Changing a nanobody against a PPPDE domain-containing protein

The target was a PPPDE domain-containing protein from Zooxanthella nutricula, possibly a single domain of it.

Target sequence: MNHWSVRPSGRRERTATRAPPLPAGCPRRAGQRLATGRSLAAWRKRLAVQGSPNLAHVRVAATPIGPSLPGLQAYHTSVLINDKEYAFGGRGILRSAGPQSHLLESDGLCRTALLDFGMTDVSLTDFERQMAPIFRKGTYDVLRKNCNSFTSCAVFLLTGQQLDTSYSYVESLGCWLDSLGLVRVLSGGKYVPNERAEDFDKDRVVRQLRRPSSLGATSSDGTPTRGCWG

Starting nanobody, numbered sequentially along the chain, as is the target: QVQLVESGGGLVQAGGSLRLSCAASGYTFSTVTMGWYRQAPGKERELVAGIDLLRGTTYYADSVKGRFTISRDNAKNTVYLQMNSLKPEDTAVYYCAARVFLDFGFLYWGQGTQVTVSS

Predicted structure:
């Protein structure tokens, strides 16, 4: 049973996971948004996780990008494991300290939401070992295999949860339109599908990822999806 | 893919001016956002100025506001950073960065250009 969620108005999503309230949805607290010293270092302090040496805190940073149309909003997402960011783009998996891939579009991180996915006992070594062969340099496709595809697979590997499909609704719609040839025509030839991403199938990848059973999470549910969604 | 080449760095006396250029090549018509980061020795990379090419809005870090101006020349696919009233604290490697429509998940980076402000 595959279907798309109706896209909510605004920038907030009701998800299957609990999202932290701040710093997401910034225009609320003007004093906090005007804070001098808003920097990567300040964000790293907010992302710091204390407590268990065997567990890391998994969050997703999500920033709206591109034009805002009613009911139709594109996002850039990345996964944060404690204070380390992992994101996927044309040069492969990028690692940084804090949500560096969001800074240019985030208006001082005001437009960036943090979504809390809880804790993981998956090691960084195992995470990187499983994700790297899948999300290789040169295999990025804005519609079929993008930052949101990576974030969704990463969150599943780390926590067994899925990123809400509303974050990738625009590229899913784009994939459907491209199966009719429309995106290439409507983009004036600027979108050219990356053949190195042609066989990417998020549901197949989810079934291949190996989670440790100690968190009670299970492997993928085996629900395949054709390769045009993110 | 998009390639970014910075130029215009160098040595300048405090109170002086420099203009940095970032020429974008490749598939630049779909560039959505461009900007400048800097990294001083022993410090973290910080966003200095940015321009949203879709909305036309600009951003400046508080430390450079009023002294630096970001601008663009679409005909040359180039973004400029005019740096006036330079201070020794502005000494850093300056990096151009861009996000393009067809690769939303990634910032493209230049190789950087050194700016040194002597007192």
């Amino acid at each position: 049973m595959n279907h798309w969620s109706v896209r909510p108005s605004g920038r907030r999503e009701r998800t299957a996971t609990r999202a932290p309230p701040l710093p997401a949805g910034c225009p609320r607290r003007a004093g906090q948004r005007l804070a001098t010293g808003r920097s990567l270092a300040a964000w790293r302090k907010r992302l710091a996780v204390q407590g268990s040496p065997n567990l890391a805190h998994v969050r997703v940073a999500a920033t709206p990008i591109g034009p805002s149309l009613p009911g139709l909003q594109a996002y850039h997402t990345s996964v944060l494991i404690n204070d380390k960011e992992y994101a996927f783009g044309g040069r492969g998996i990028l690692r940084s300290a804090g949500p560096q891939s969001h800074l240019l579009e985030s208006d001082g991180l005001c437009r960036t939401a943090l979504l809390d996915f809880g804790m993981t006992d998956v090691s960084l070594t195992d995470f990187e070992r499983q994700m790297a062969p899948i999300f290789r340099k040169g295999t990025y496709d804005v519609l079929r295999k993008n930052c949101n595809s990576f974030t969704s697979c990463a969150v599943f590997l780390l926590t067994g949860q899925q990123l809400d499909t509303s974050y990738s609704y625009v590229e899913s719609l784009g994939c459907w339109l491209d199966s009719l040839g429309l995106v290439r025509v409507l983009s004036g030839g600027k979108y050219v599908p990356n053949e190195r991403a042609e066989d990417f199938d998020k549901d197949r990848v989810v079934r291949q990822l190996r989670r440790p059973s100690s968190l009670g999470a299970t492997s993928s549910d085996g629900t395949p999806t054709r390769g045009c969604w993110g | 893919q998009v390639q970014l080449v910075e130029s215009g760095g160098g040595l300048v006396q405090a109170g002086g001016s420099l203009r940095l250029s970032c020429a974008a090549s490749g598939y630049t018509f779909s560039t959505v956002t461009m900007g400048w980061y800097r990294q001083a020795p022993g410090k973290e990379r910080e966003l200095v100025a940015g321009i949203d090419l879709l909305r036309g809005t600009t951003y400046y870090a508080d430390s450079v506001k009023g002294r630096f101006t970001i601008s663009r020349d679409n005909a040359k696919n180039t973004v400029y950073l005019q740096m006036n009233s330079l201070k020794p604290e502005d000494t850093a490697v300056y990096y151009c960065a861009a996000r393009v429509f067809l690769d939303f998940g990634f910032l493209y980076w230049g190789q950087g250009t050194q700016v040194t402000v002597s007192s």

All structures and shifts in binding described here were predicted by a computational model, and none was measured.

The first step made three changes in the binder's CDR3 loop, Arg99→Ile, Gly105→Ser and Leu107→Arg, and the variant came out behind the starting design in the prediction. A positive charge moved along the loop and a flexible glycine was lost. The model could not place either design on the target with confidence, so no contact explained the result and no single change could be blamed. The starting design remained the baseline, the design on which the next change was made and against which it was judged.

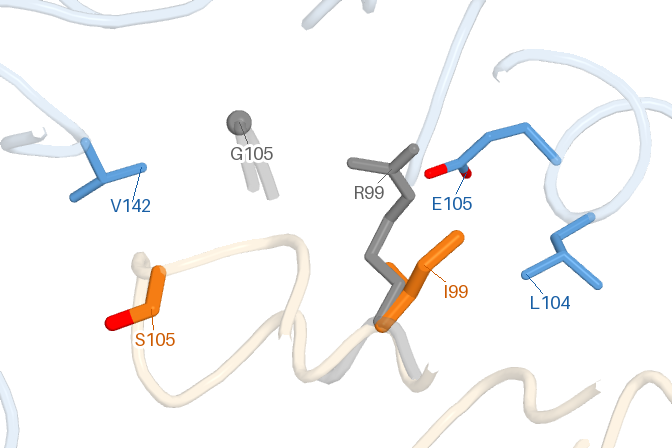
Arg99→Ile and Gly105→Ser near target Leu104, Glu105 and Val142, with the old binder laid onto the new pose, old side chains in gray, new ones in orange and target residues in blue. In every panel, a dashed line is a polar contact in that particular model; a bond that most other predictions lack is treated as absent in the text.

Step 2 tried Arg99→Tyr alone, and computed binding went down. An aromatic ring replaced a long, positively charged side chain. Losing the charge may have mattered, but without a dependable pose before or after, that was only a guess.

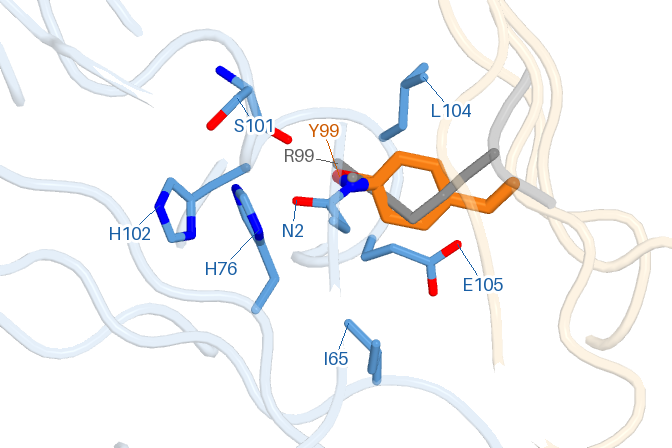
Arg99→Tyr with target Ile65, His76, Ser101, Leu104 and Glu105.

Step 3 combined Phe29→Ile in CDR1, Leu54→Gln in CDR2 and Arg99→His in CDR3, giving a poorer predicted binder. Histidine is mostly uncharged at neutral pH, so this variant also gave up the charge at binder position 99. The other two changes could equally have been responsible, and the placement was still too uncertain to interpret. None of the three was kept.

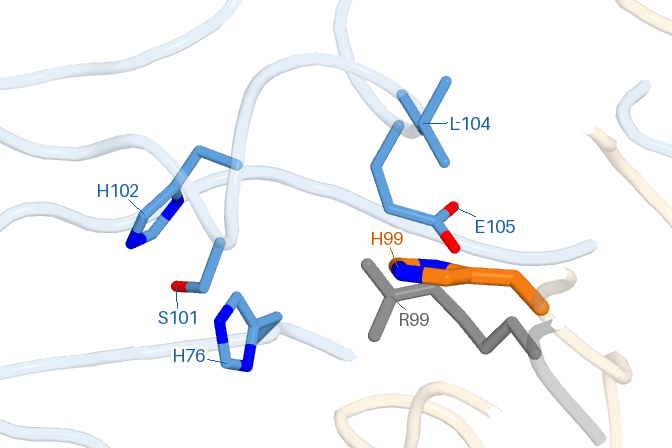
Arg99→His with target His76, Ser101, His102, Leu104 and Glu105.

With Thr33→Leu in CDR1, step 4 made the nanobody less likely to bind, by the model. Leucine is larger than threonine and has no hydroxyl for hydrogen bonding, but there were no trustworthy contacts to show which difference counted. Threonine stayed.

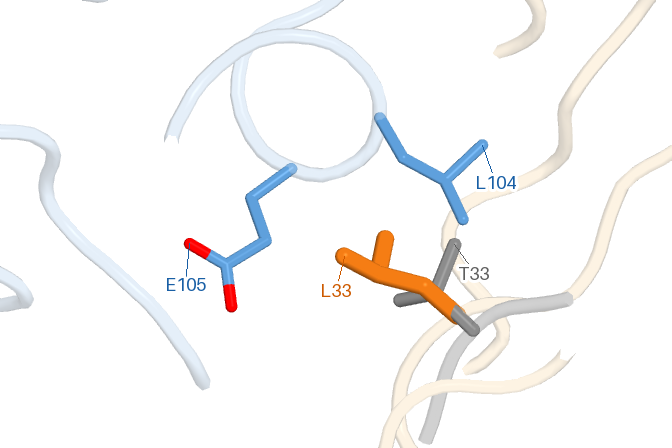
Thr33→Leu beside target Leu104 and Glu105.

Step 5, Gly35→Tyr at the end of CDR1, came out behind in the prediction. A large ring where there had been no side chain can crowd its neighbours, although the unsettled pose could not confirm this. The starting design was still the baseline.

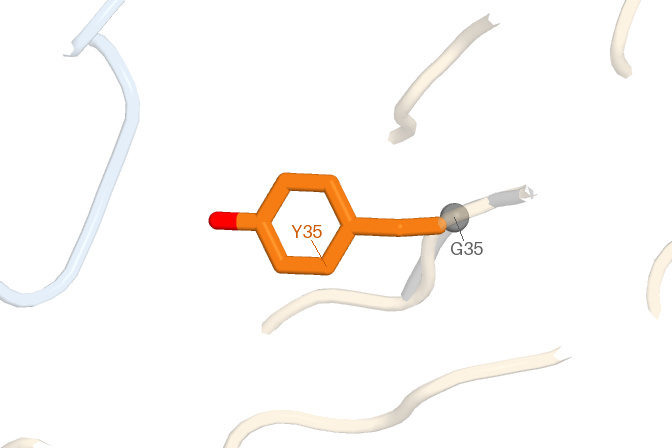
Gly35→Tyr, with the old binder laid onto the new pose and no target residue near enough to draw.

Step 6 introduced Asp52→Asn in CDR2, and the modelled interface improved. The nanobody now took up a well-defined position, with its Asn52 lightly touching target Leu104 and Glu105. Asparagine has nearly the shape of aspartate but no negative charge, so a reasonable inference is that the change relieved repulsion from target Glu105. A residue can matter through its charge even when it makes little direct contact. This variant became the baseline.

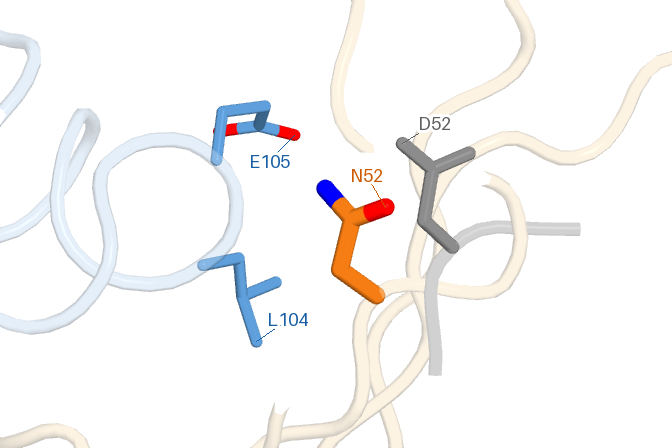
Asp52→Asn beside target Leu104 and Glu105.

In step 7, Tyr27→Asn in CDR1 lowered computed binding. The tyrosine had only grazed target Lys190, yet with asparagine the model no longer placed the binder reliably. An aromatic ring can lie along the hydrocarbon stem of a lysine, which a short amide does poorly, though so light a contact may not be the whole explanation. The change was dropped.

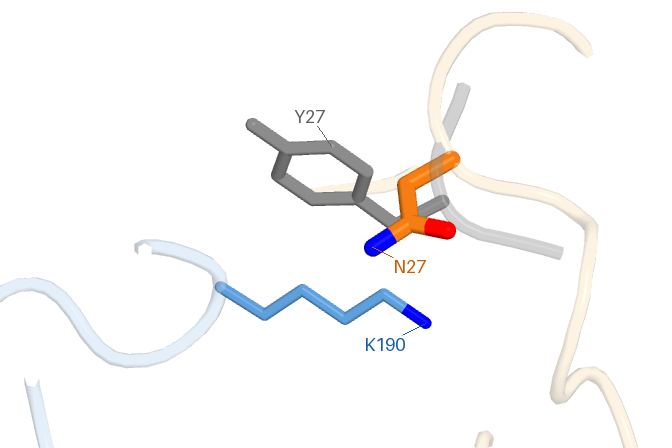
Tyr27→Asn near target Lys190.

Step 8 made the change Gly50→Tyr in CDR2, and the modelled interface deteriorated. Binder Gly50 had sat just within reach of target Leu104, and with tyrosine the pose became uncertain. There was probably too little room for a ring so near the target's leucine. The baseline kept its glycine.

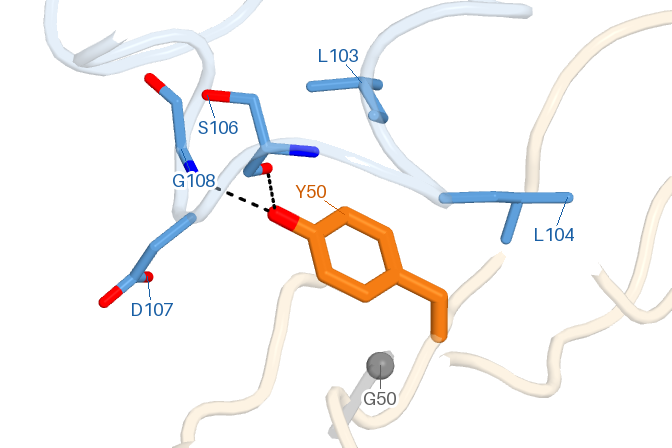
Gly50→Tyr with target Leu103, Leu104, Ser106, Asp107 and Gly108.

Gly105→Asn in CDR3, tried in step 9, produced a poorer predicted binder and was set aside. The glycine had brushed target Ile65, His76 and Tyr140, whereas the variant had no reliable placement. Glycine fits tight spaces and allows backbone angles that are difficult for other residues, and either property may have been needed here.

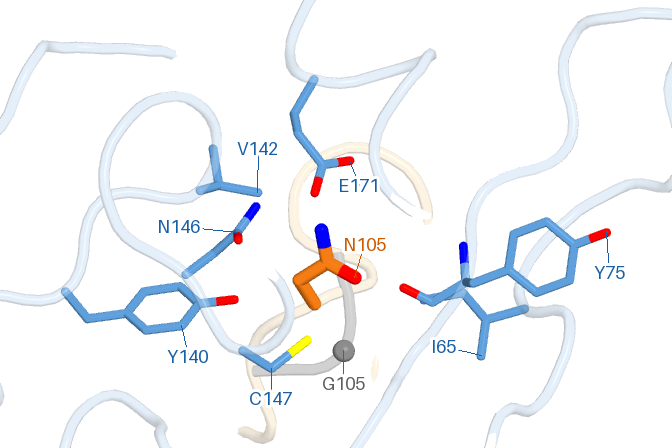
Gly105→Asn with target Ile65, Tyr75, Tyr140 and Val142.

Step 10 tested Phe29→Leu in CDR1, and computed binding was essentially unchanged. The phenylalanine had rested against target Lys190, while leucine only just reached it. That packing apparently contributed little, a reminder that a visible contact is not always an important one. The baseline retained Phe29.

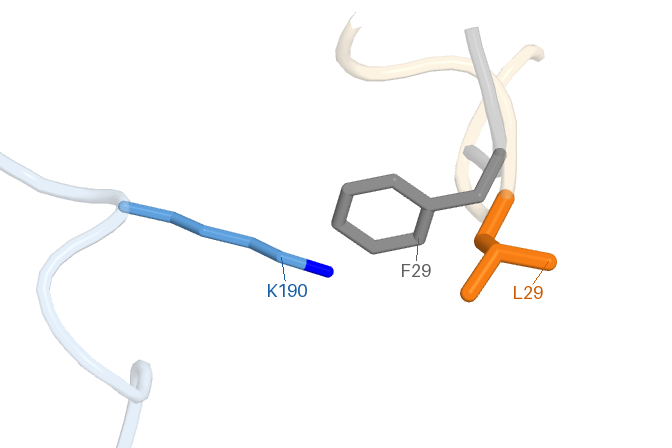
Phe29→Leu near target Lys190.

Step 11 brought together Thr58→Glu in CDR2 with Leu102→Phe and Phe104→Pro in CDR3, and the variant fell far behind in the prediction. In the baseline, binder Thr58 had no consistent partner and Leu102 only skimmed target Val142, but Phe104 lay against target Ala74, Val142, Val170 and Glu171. The variant lost its defined pose. Replacing that well-packed ring with a backbone-restricting proline was the most plausible cause, though this step could not separate the three changes. All were discarded.

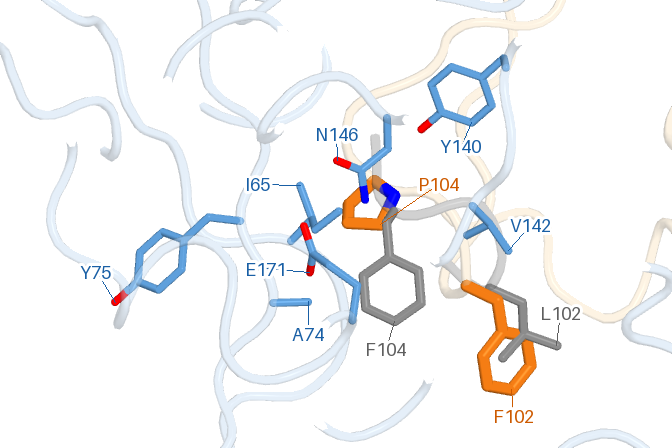
Leu102→Phe and Phe104→Pro near target Ile65, Ala74, Val142 and Glu171, with the variant laid onto the earlier design's pose.

Step 12, Ala97→Ile at the base of CDR3, came out about level in the prediction. Isoleucine turned a glancing contact with target Leu104 into closer packing. The contacts did not explain why this extra hydrophobic surface brought no gain, and binder Ala97 stayed.

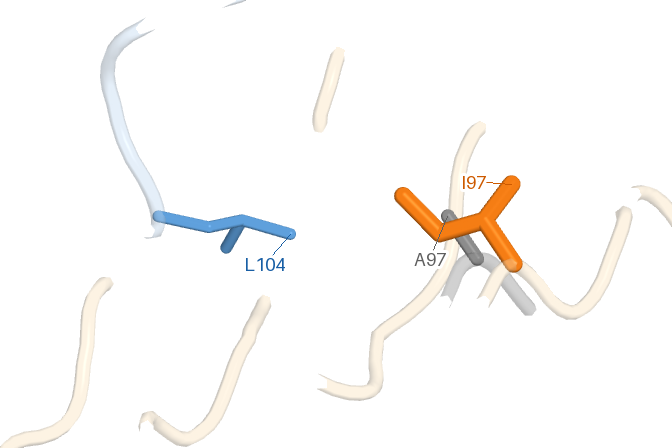
Ala97→Ile beside target Leu104.

In step 13, Phe106→Asn in CDR3 sent computed binding up by a large margin. The phenylalanine had packed against target Gly89, Gly90 and Tyr140, while the asparagine made only light contact with target Gly90 and Arg91. Locally that looked like a loss, but the binder shifted on the target. Its Gly105 gained a backbone-to-backbone hydrogen bond with target Gly90, and its Phe104 left target Ala74 and settled against target His76 and Glu105. Binder Phe101 also gave up its packing with target Pro67.

The bulky ring at position 106 may have held the loop away from the target's backbone, so that a smaller, polar residue allowed a better overall fit. On that reading, the benefit came mainly through the neighbours of the changed residue. The new baseline carried both Asp52→Asn and Phe106→Asn.

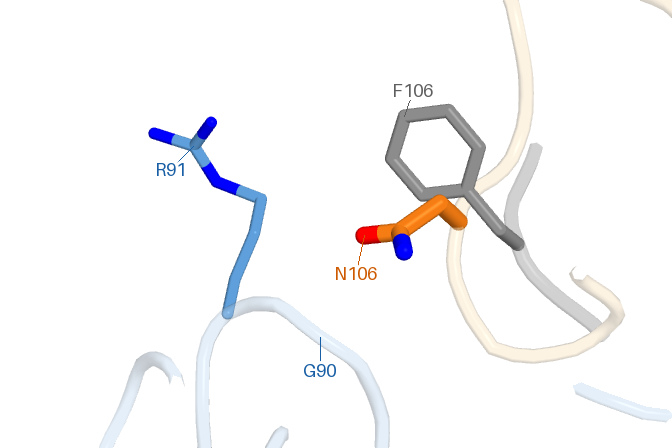
Phe106→Asn near target Gly90 and Arg91, with the old binder laid onto the new pose.

Step 14 tried Gly105→Ala, and the modelled interface deteriorated sharply. The backbone of binder Gly105 had formed hydrogen bonds with target Gly90 and Tyr140. Alanine made neither, keeping only faint contacts with target His76, Phe88, Gly89 and Cys147. The pose moved, separating binder Leu54 from target Pro67 and binder Phe101 from target Ile65 and Ala74. Together with the asparagine of step 9, this suggested that the position had no room, in space or in backbone geometry, for even a methyl group. Glycine was retained.

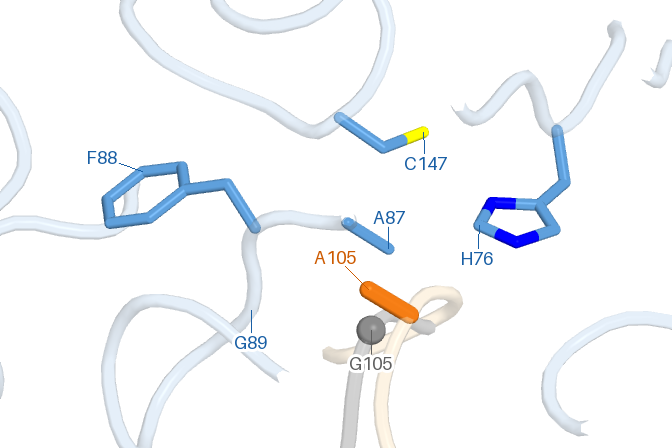
Gly105→Ala near target His76, Phe88, Gly89 and Cys147, with the old binder laid onto the new pose.

Step 15 made Arg99→Ile on its own, leaving the nanobody much less likely to bind, by the model. The arginine had both packed against target Glu105 and formed a salt bridge with it. Isoleucine lay against target Leu104 and Glu105 but could not pair with the charge. As the binder shifted, its Arg55 took up a salt bridge with target Glu105, its Phe29 met target Lys190 and its Asp103 met target Tyr140. Meanwhile binder Tyr27, Leu54 and Phe101 lost their packing with target Lys190, Pro67 and Ile65, respectively.

The replacement salt bridge evidently did not make up for the losses. Every earlier variant lacking Arg99 had also fallen behind, consistent with a need for positive charge at this particular position. The baseline kept its arginine.

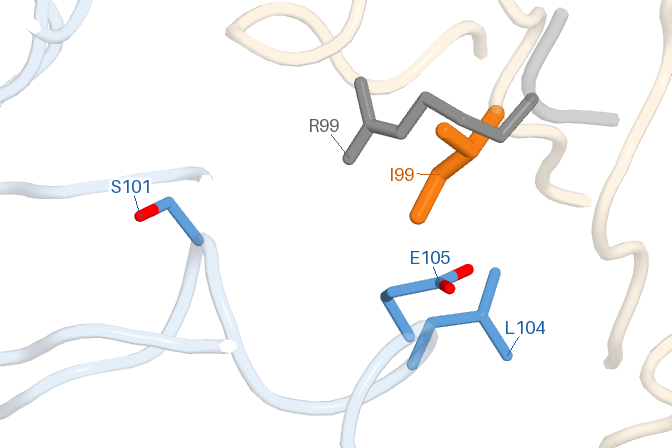
Arg99→Ile with target Ser101, Leu104 and Glu105.

Step 16 changed three adjacent CDR1 residues, Val32→Ile, Thr33→Ser and Met34→Tyr, and yielded a better predicted binder. Ile32 kept valine's light touch on target Glu105 and added one on target Gly66. Ser33 preserved the hydrogen bond to target Glu105 and the packing with target Leu104, though it no longer packed against the glutamate. Tyr34, like the methionine, just reached target Leu104. These small differences did not clearly explain the gain, and no one change could take the credit. The retained hydroxyl at position 33 did suggest what leucine had lacked in step 4. All three changes entered the baseline.

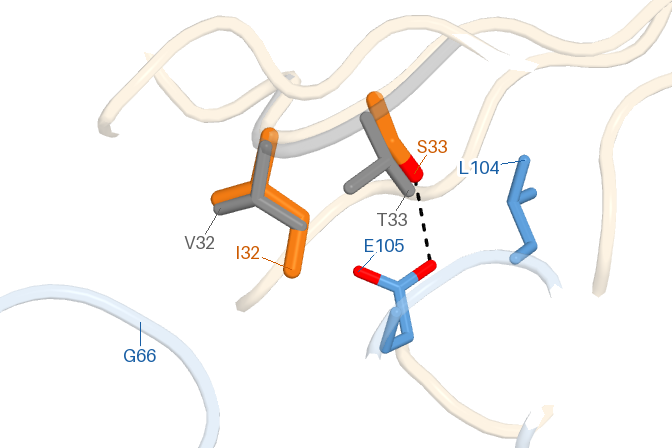
Val32→Ile and Thr33→Ser with target Gly66, Leu104 and Glu105.

Step 17 tested Phe104→Pro alone, and computed binding dropped steeply. The phenylalanine had nestled against target Ile65, His76 and Glu105, whereas proline lay against target Ile65 and Val142. Binder Phe101 lost its packing with target Ile65 and Ala74, and binder Gly105 lost its backbone bond to target Gly90. New hydrogen bonds, from binder Asn52 to target Glu105 and from binder Arg99 to the backbone of target Ser101, did not compensate. Proline probably both removed useful aromatic surface and bent the loop out of shape, which supported the suspicion raised in step 11. The change was not kept.

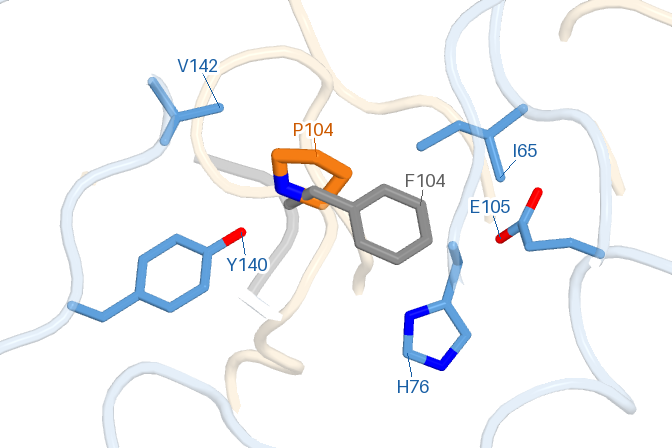
Phe104→Pro with target Ile65, His76, Glu105, Tyr140 and Val142.

The best design overall was the one from step 16, carrying Val32→Ile, Thr33→Ser, Met34→Tyr, Asp52→Asn and Phe106→Asn. It came out far ahead of the starting design in the prediction, and its interface was modelled with confidence.

Final sequence: QVQLVESGGGLVQAGGSLRLSCAASGYTFSTISYGWYRQAPGKERELVAGINLLRGTTYYADSVKGRFTISRDNAKNTVYLQMNSLKPEDTAVYYCAARVFLDFGNLYWGQGTQVTVSS

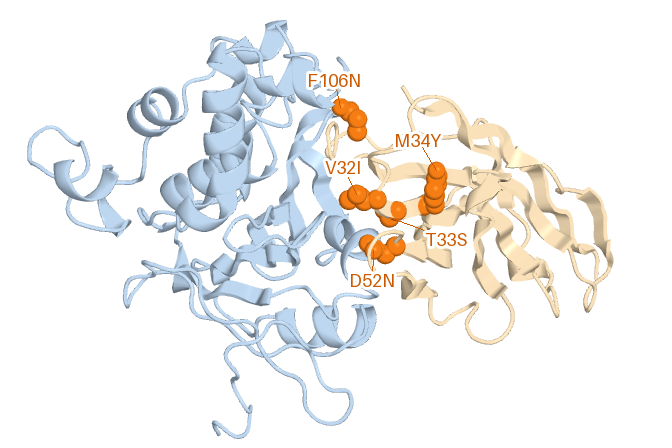
The whole final complex, with the target in pale blue, the binder in pale orange and the side chains that differ from the start as orange spheres.

The predictions favored a binder organized around target Leu104 and Glu105. That meant arginine at binder position 99 to pair with the glutamate, a small hydroxyl-bearing residue at 33 to hydrogen-bond with it while packing against the leucine, and neutral asparagine in place of aspartate at 52. In CDR3 they favored phenylalanine at 104, against target Ile65, His76 and Glu105, and glycine at 105, whose backbone bonded to target Gly90 and Tyr140. At 106 they preferred the smaller, polar asparagine to phenylalanine.

Other contacts completed the modelled interface. Binder Tyr27 rested on target Lys190, binder Phe101 on target Ile65, Gly66 and Ala74, and binder Leu54 on target Gly66 and Pro67. The binder's framework Leu47 and CDR2 Tyr59 covered target Leu103. Binder Arg55 and Thr57 engaged target Asp107 through a salt bridge and a hydrogen bond, although Arg55 also lay near the like charge of target Arg111. Of these positions only 27 was changed on its own, so the needs of the others remained less certain.

The predictions went against removing the charge at binder position 99, putting proline at 104, and every side chain tried at 105. They also disfavored tyrosine at 35 or 50, leucine at 33 and asparagine at 27. Added hydrophobic packing was not enough by itself: the model favored matched charges around target Glu105 and a CDR3 loop able to reach the target's backbone.